Designing a minibinder against a glutamine amidotransferase domain

A methionine, the very first residue of the target chain, lies at one side of the site studied here. The target is a glutamine amidotransferase type-2 domain-containing protein, and the site consists mostly of strands, with neighbouring loops and a short helical stretch. All structures and outcomes below are a model's predictions, not measurements, and real binding may differ.

The target sequence is: MFAHNGCVDRDALLLRLEERYIREISGETDSEVYFYWILQCIEERGVHGIEEAVREAARGSGGLNFLLSDGRELYAFRYGRSLYMLRRDPGCGELQHTSGETGAMLKSKLLKGEKAVLICSEKLTSDESWEEVRDGNLLVVDGNLNVKKGKIL

The 68-residue binder starts as: MIKVREKVKKIDKEKNTVTLIAYAEETGEILVELTVKLENGKPYALTLMIMIGRKYPIELVSDKLLNQ

Predicted complex (target, then binder):
Amino acid sequence: MFAHNGCVDRDALLLRLEERYIREISGETDSEVYFYWILQCIEERGVHGIEEAVREAARGSGGLNFLLSDGRELYAFRYGRSLYMLRRDPGCGELQHTSGETGAMLKSKLLKGEKAVLICSEKLTSDESWEEVRDGNLLVVDGNLNVKKGKIL
Amino acid sequence: MIKVREKVKKIDKEKNTVTLIAYAEETGEILVELTVKLENGKPYALTLMIMIGRKYPIELVSDKLLNQ
Repeated sequence: MFAHNGCVDRDALLLRLEERYIREISGETDSEVYFYWILQCIEERGVHGIEEAVREAARGSGGLNFLLSDGRELYAFRYGRSLYMLRRDPGCGELQHTSGETGAMLKSKLLKGEKAVLICSEKLTSDESWEEVRDGNLLVVDGNLNVKKGKIL
Repeated sequence: MIKVREKVKKIDKEKNTVTLIAYAEETGEILVELTVKLENGKPYALTLMIMIGRKYPIELVSDKLLNQ
């Protein structure tokens, strides 16, 4: 699962991709090329490859924000666009809220009584303590919902 | 691990909103709903990802689902 908020130099990153990743590209978006570039760097160097991936993507311009999950861990990177994280403890009630900023509405009964980590491009609730992700920082959320942070750009 | 899918549930032209859902593919259970406003016929860009223990990640990206 991958989401990108921003812009990268598609053609520059395409030149960095090995053929096996180029063959997987089905569209024309810069975000798809960015995704495969990140994957290639991770396969070569593991989590440390993410630093190289974003450093090379930063040569272009624009926002580099991404969310990436393999179903076990979540990787969240902030650069050039807003990004927030919320930790919810099991004692929290149902999630039903309207953002004061945009009017976005989030509902989930699933989150009632669940430990969870939410990562969003904006604060979706006003009654909870959203933490801003700082520019150049990577968050790693593991399967136990432990959050590690580090500046990588 | 359950298979989660995302879709547009509803476009409300009177309120100028779109509602996205993440649902369990096998049961149809709605896990998360996200409603965003439309500006000039286009959804306000919002990216959300949720981790819930070791169950599954849920992803909702407002403009991704409308542009399929």

The binder's fourth strand pairs with the target backbone at V117, I119 and S121, and its third strand pairs at M105 and K107. Its fifth strand passes the target's M1. Each step makes one or two mutations in the best design so far, initially this starting sequence, and is compared with it. Mutated positions always belong to the binder.

What happens with L31->K + I58->K? The variant is expected to be a weaker binder, and the model cannot place it reliably. L31, on the third strand, rested against the target's L110, which I58 on the fifth strand also grazed. Two positive charges may suit that hydrophobic spot poorly, though neither can be blamed alone.

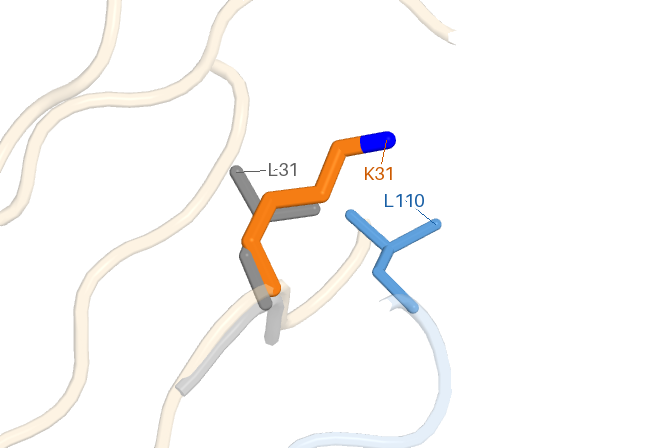
L31->K beside the target's L110, with the old side chain gray, the new one orange and target residues blue. In every panel, a dashed line is a polar contact in that particular model; a bond that most other predictions lack is treated as absent in the text.

How does K37->R + A45->V fare? It is expected to bind about as well as the start, which remains the reference. On the third strand, arginine turns a glancing contact into a hydrogen bond with the backbone of the target's T102. The loop valine stays at the fringe of the target's S121. An extra bond at the edge need not bring a gain.

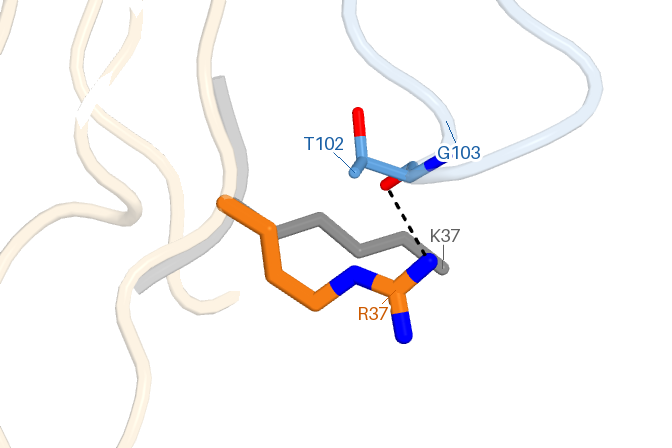
K37->R with the target's T102 and G103.

Does T47->N + E59->P make a difference? No real change in binding is expected, and the pair is set aside. Asparagine keeps the fourth strand's hydrogen bonds to the target's S121, while leaning on A3 instead of L67. Proline on the fifth strand still touches the target's M1 but gives up glutamate's hydrogen bond to the A3 backbone, which therefore seems dispensable.

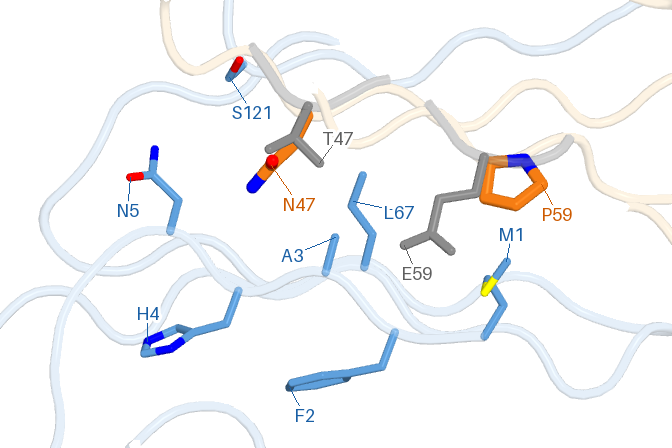
T47->N + E59->P with the target's M1 to N5, L67 and S121.

What about E33->I alone? A weaker binder is expected, with no dependable placement on the target. E33 paired the third strand with the target's K107 through backbone hydrogen bonds. Isoleucine could make those too, so the listed contacts do not explain the loss. An acidic side chain may help beside that lysine.

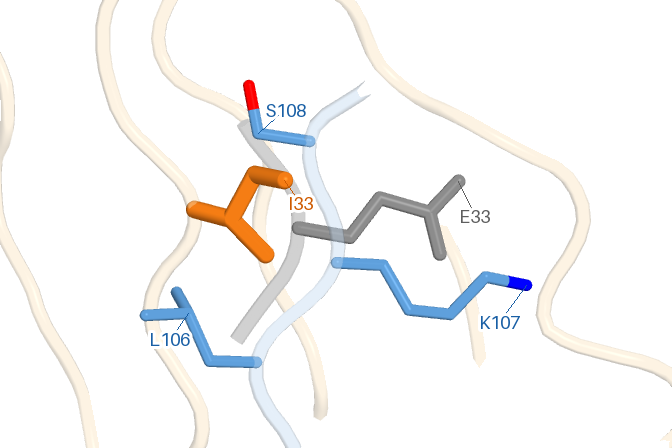
E33->I laid onto the earlier design's pose, near the target's L106, K107 and S108.

Where does L46->V lead? Binding is predicted to stay level, and leucine is kept. On the fourth strand, L46 lay against the target's C120 and E122, whereas the shorter valine only brushes them. Close packing here appears to contribute little.

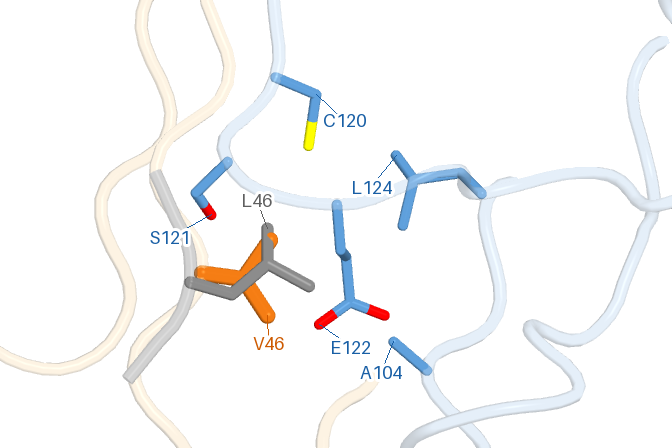
L46->V among the target's A104, C120, S121, E122 and L124.

And L31->I + V32->A, both on the third strand? This variant is expected to bind much as before and is not adopted. Isoleucine keeps the backbone hydrogen bond to the target's S108 but loses the packing on L110. Alanine, like valine, hardly reaches the target. Leucine's contact with L110 thus looks optional.

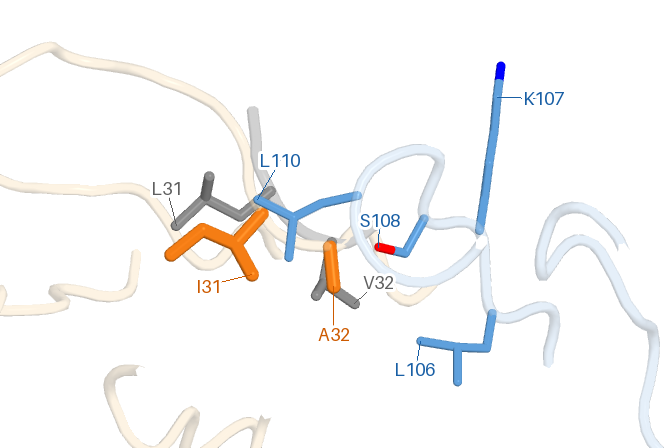
L31->I + V32->A near the target's L106, K107, S108 and L110.

What comes of I50->V + E59->A? Predicted binding is essentially unchanged, so the start stands. Valine, one carbon shorter, still meets the target's L118 from the fourth strand but no longer reaches L111. Alanine stays against the target's M1 without the hydrogen bond to A3. Both trims appear tolerable.

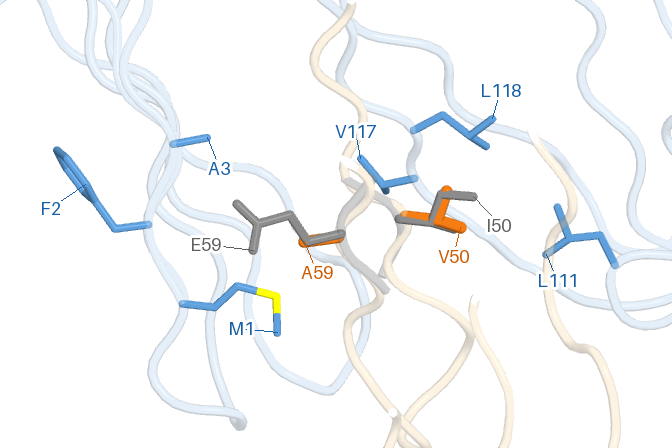
I50->V + E59->A with the target's M1, F2, A3, L111, V117 and L118.

How does the third strand take L31->R + T35->V? The result is expected to be a weaker binder, and its position on the target becomes uncertain. Arginine again brings positive charge toward the target's L110, while valine removes a hydroxyl where the strand pairs with M105. The echo of lysine at 31 is suggestive, but either mutation could be responsible.

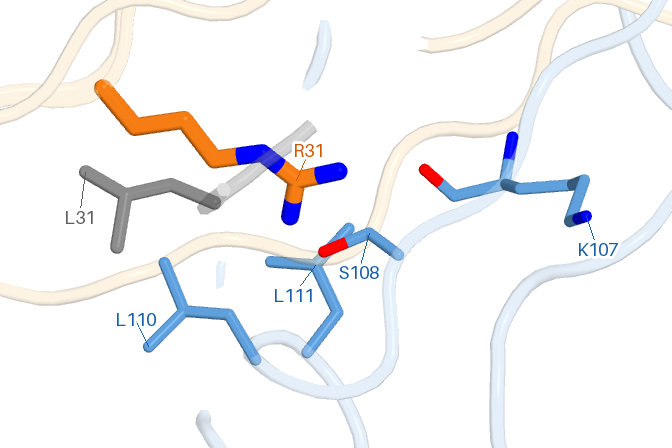
L31->R laid onto the earlier design's pose, near the target's K107, S108, L110 and L111.

What does G53->Y do? This design is expected to be a stronger binder and becomes the best design so far. Glycine, in the loop after the fourth strand, had almost no contact with the target. Tyrosine lies against the target's K115, N144 and L145, and its backbone now hydrogen bonds with that of K115. The ring probably covers unused surface while the new pairing extends the strand's hold.

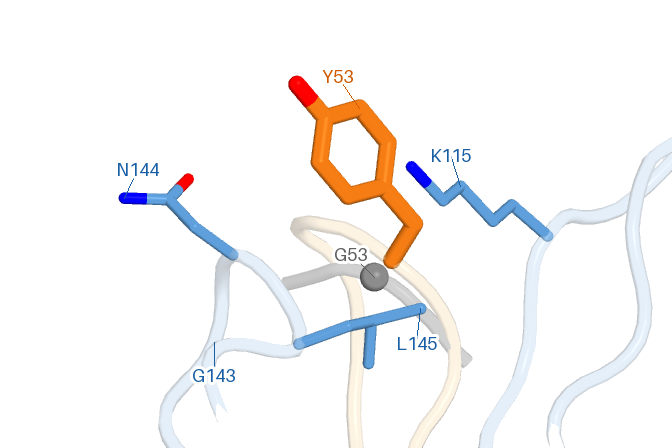
G53->Y with the target's K115, G143, N144 and L145.

With tyrosine in place, what follows from Y44->R + R54->K? The pair is expected to bind no more or less strongly, and is left behind. Both positions are in loops. R44 keeps the contact with the target's T102 and adds a salt bridge to E122. K54 keeps its backbone pairing with the target's G143 but loses the hydrogen bond to N144. The gain and loss may cancel, or both may be minor.

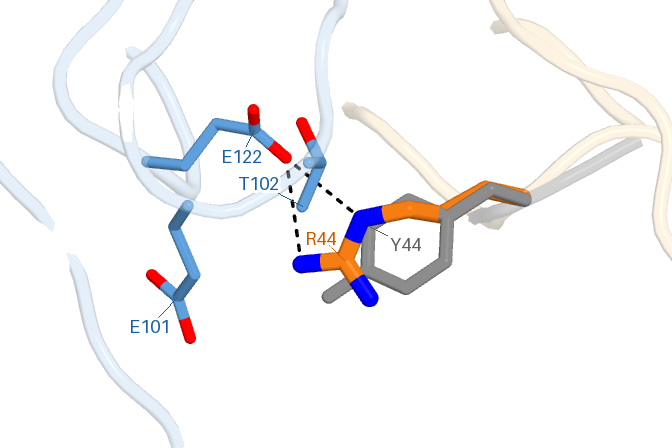
Y44->R with the target's E101, T102 and E122.

How do things go with T35->I + I50->Y? A much weaker binder is expected, for which the model finds no convincing arrangement. I50 fitted against the target's L111 and L118, where valine was accepted but a large aromatic ring may not fit. T35, touching the target's M105, also turns hydrophobic, as it did in an earlier unfavourable pair, so crowding is only one possible cause.

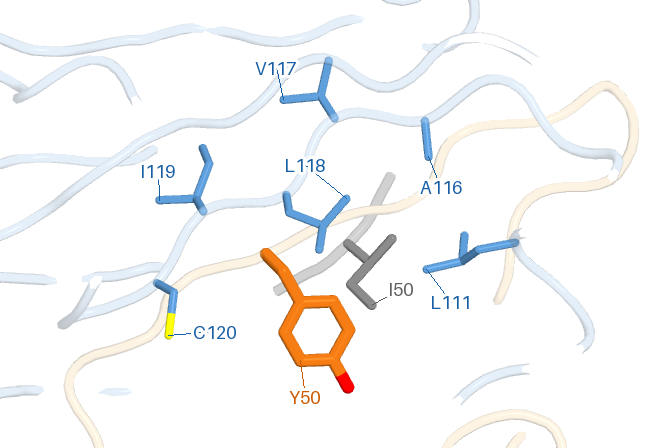
I50->Y laid onto the earlier design's pose, near the target's L111 and A116 to C120.

What is the effect of Y53->H + R54->G? The variant is expected to be a weaker binder. Histidine keeps tyrosine's contacts with the target's K115, N144 and L145, but glycine loses the hydrogen bonds to G143 and N144. The binder's K55 also stops packing against the target's E114. A looser loop is a plausible cause, though the smaller ring may contribute.

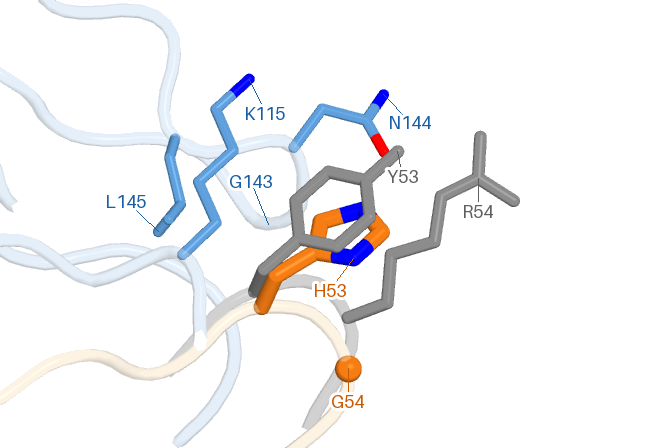
Y53->H + R54->G with the target's K115, G143, N144 and L145.

What would E33->D + M51->S bring? Here the expectation is a weaker binder. Aspartate preserves the pairing with the target's K107 and lies against that residue. Serine keeps the fourth strand paired with the target's V117, but loses methionine's reach to E73, L74, V141 and L145. Vacating that largely hydrophobic patch is the likelier cost, although the mutations are not separated.

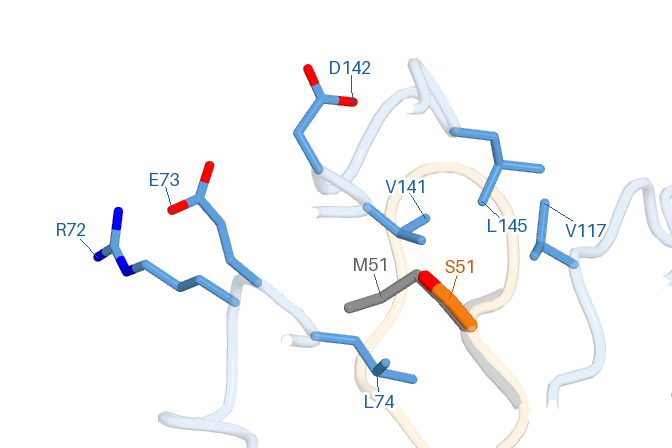
M51->S with the target's R72, E73, L74, V117, V141, D142 and L145.

How does E33->G compare? It is expected to be a far weaker binder, and no trustworthy complex emerges. Glycine removes the acid beside the target's K107 and favours strands poorly. Since isoleucine also loses the placement while aspartate retains it, negative charge seems useful here, and flexibility may add to the damage.

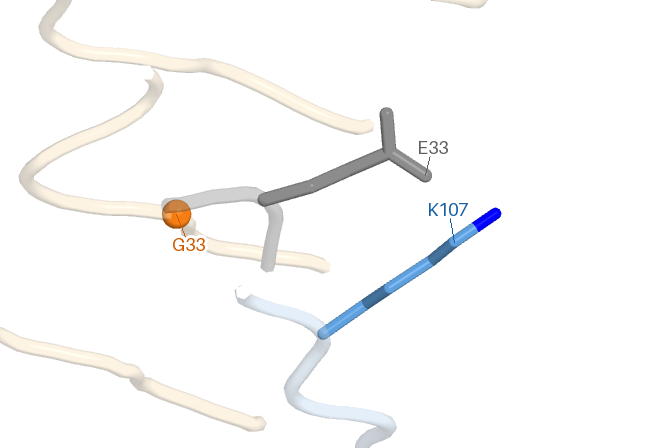
E33->G laid onto the earlier design's pose, beside the target's K107.

What about A45->P + P57->L? The outcome is a design expected to be a stronger binder, and both mutations are carried forward. Proline hardly touches the target's S121, like alanine before it, but may stiffen its loop. Leucine keeps contact with the target's M1 and G71, loses S69, and may suit the fifth strand better than proline. The binder's Y56 regains the target's L110, yet other contacts disappear, so contacts alone do not explain the gain.

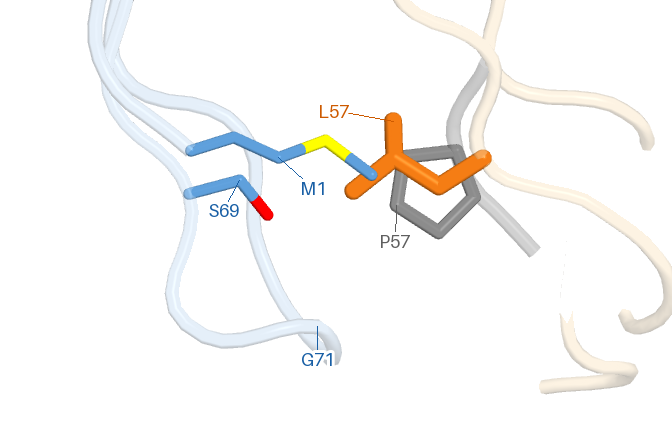
P57->L with the target's M1, S69 and G71.

Does L31->A + K64->P shift anything? Expected binding stays about the same, and neither is retained. Alanine keeps the backbone bond to the target's S108 and gives up L110, which the binder's E29 now touches. Proline, in the binder's helix, loses only a faint contact with the target's F2. Position 31 apparently needs little bulk, so the earlier trouble there, if due to this position, more likely concerns charge.

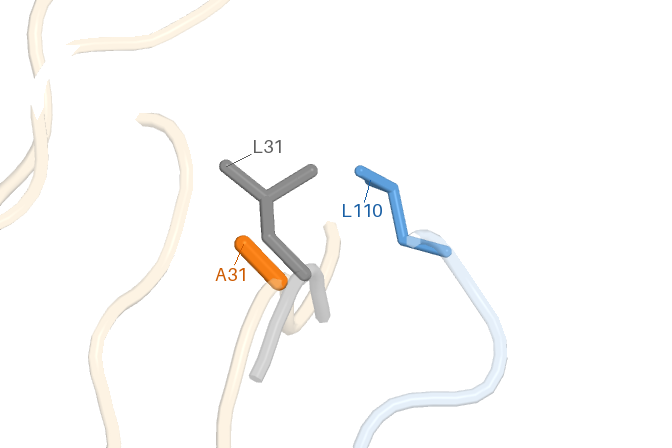
L31->A beside the target's L110.

What results from M51->A + E59->P? This one is expected to be a weaker binder. Alanine holds the backbone pairing with the target's V117 but cannot reach E73, V141, D142 or L145. Proline still touches the target's M1 and was tolerated in an earlier pair. Together with the serine result, that points to the loss of methionine's long side chain.

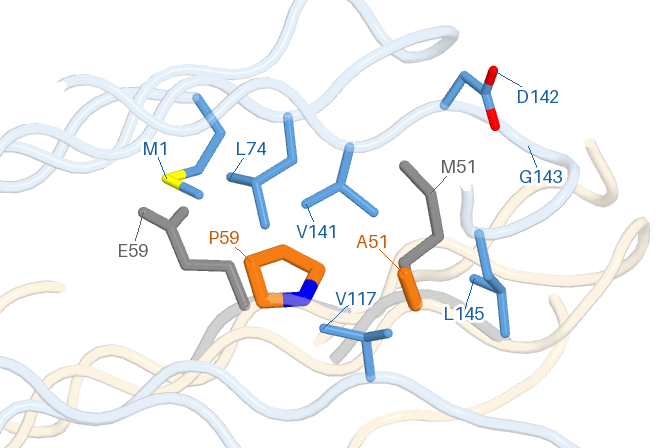
M51->A + E59->P with the target's M1, L74, V117, V141 to G143 and L145.

How does Y44->H + E59->A turn out? A stronger binder is expected, and it takes over as the best design so far. Histidine stays against the target's T102 and adds a hydrogen bond to E122, while alanine keeps the contact with M1. Alanine was part of a neutral pair earlier, which hints at histidine, but arginine also reached E122 without a net gain. Neither mutation can take sole credit.

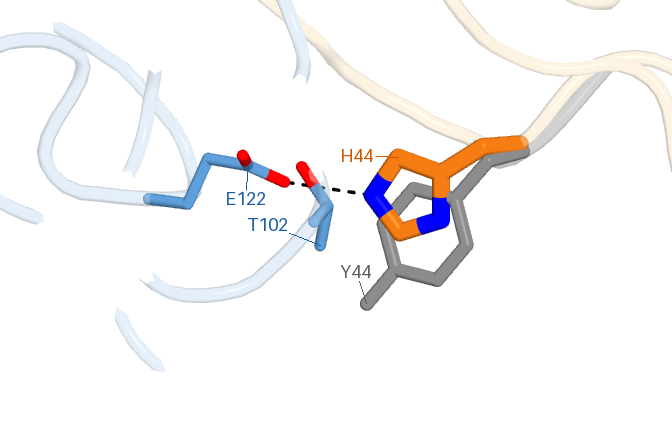
Y44->H with the target's T102 and E122.

And what of E33->G + V61->N? The variant is expected to be a much weaker binder, with no reliable position on the target. Glycine again strips the side chain beside the target's K107, and polar asparagine replaces a fifth-strand valine that rested on A3. Glycine alone was very damaging before, so this says little about asparagine.

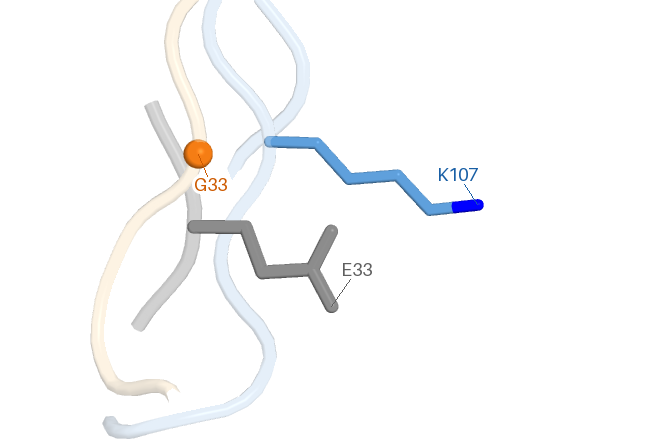
E33->G beside the target's K107.

The best design overall carries Y44->H + A45->P + G53->Y + P57->L + E59->A. It is expected to be a much stronger binder than the start, and its interface is predicted with confidence.

Its sequence is: MIKVREKVKKIDKEKNTVTLIAYAEETGEILVELTVKLENGKPHPLTLMIMIYRKYLIALVSDKLLNQ

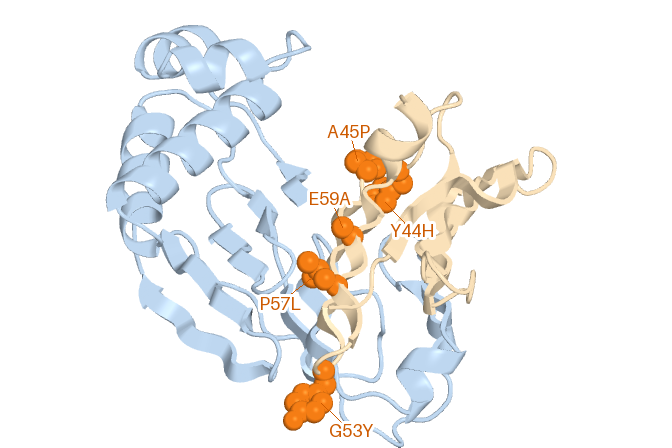
The whole final complex, with the target pale blue, the binder pale orange and side chains that differ from the start as orange spheres.

What does this target want from a binder? The predictions favor backbone pairing along both its M105 to K107 edge and its K115 to S121 edge. On the binder's fourth strand, they favor a long hydrophobic side chain at 51, reaching the target's V141 and L145, and a modest aliphatic one at 50 against L118. In the following loop, tyrosine at 53 against the target's K115, N144 and L145 is the one gain traced to a single mutation, and arginine or lysine at 54 maintains the pairing with G143. On the third strand, they favor an acid at 33 beside the target's K107, with glutamate the best supported.

Histidine at 44 near the target's E122, proline at 45, leucine at 57 and alanine at 59 by the target's M1 are favored too, though only as members of pairs. Positions 31, 32 and 46 accept smaller side chains.

The predictions argue most clearly against glycine or isoleucine at 33, and then against shrinking 51. On weaker evidence from paired mutations, they also disfavor positive charge at 31 or 58 near the target's L110, valine or isoleucine in place of T35, a bulky ring at 50 and glycine at 54.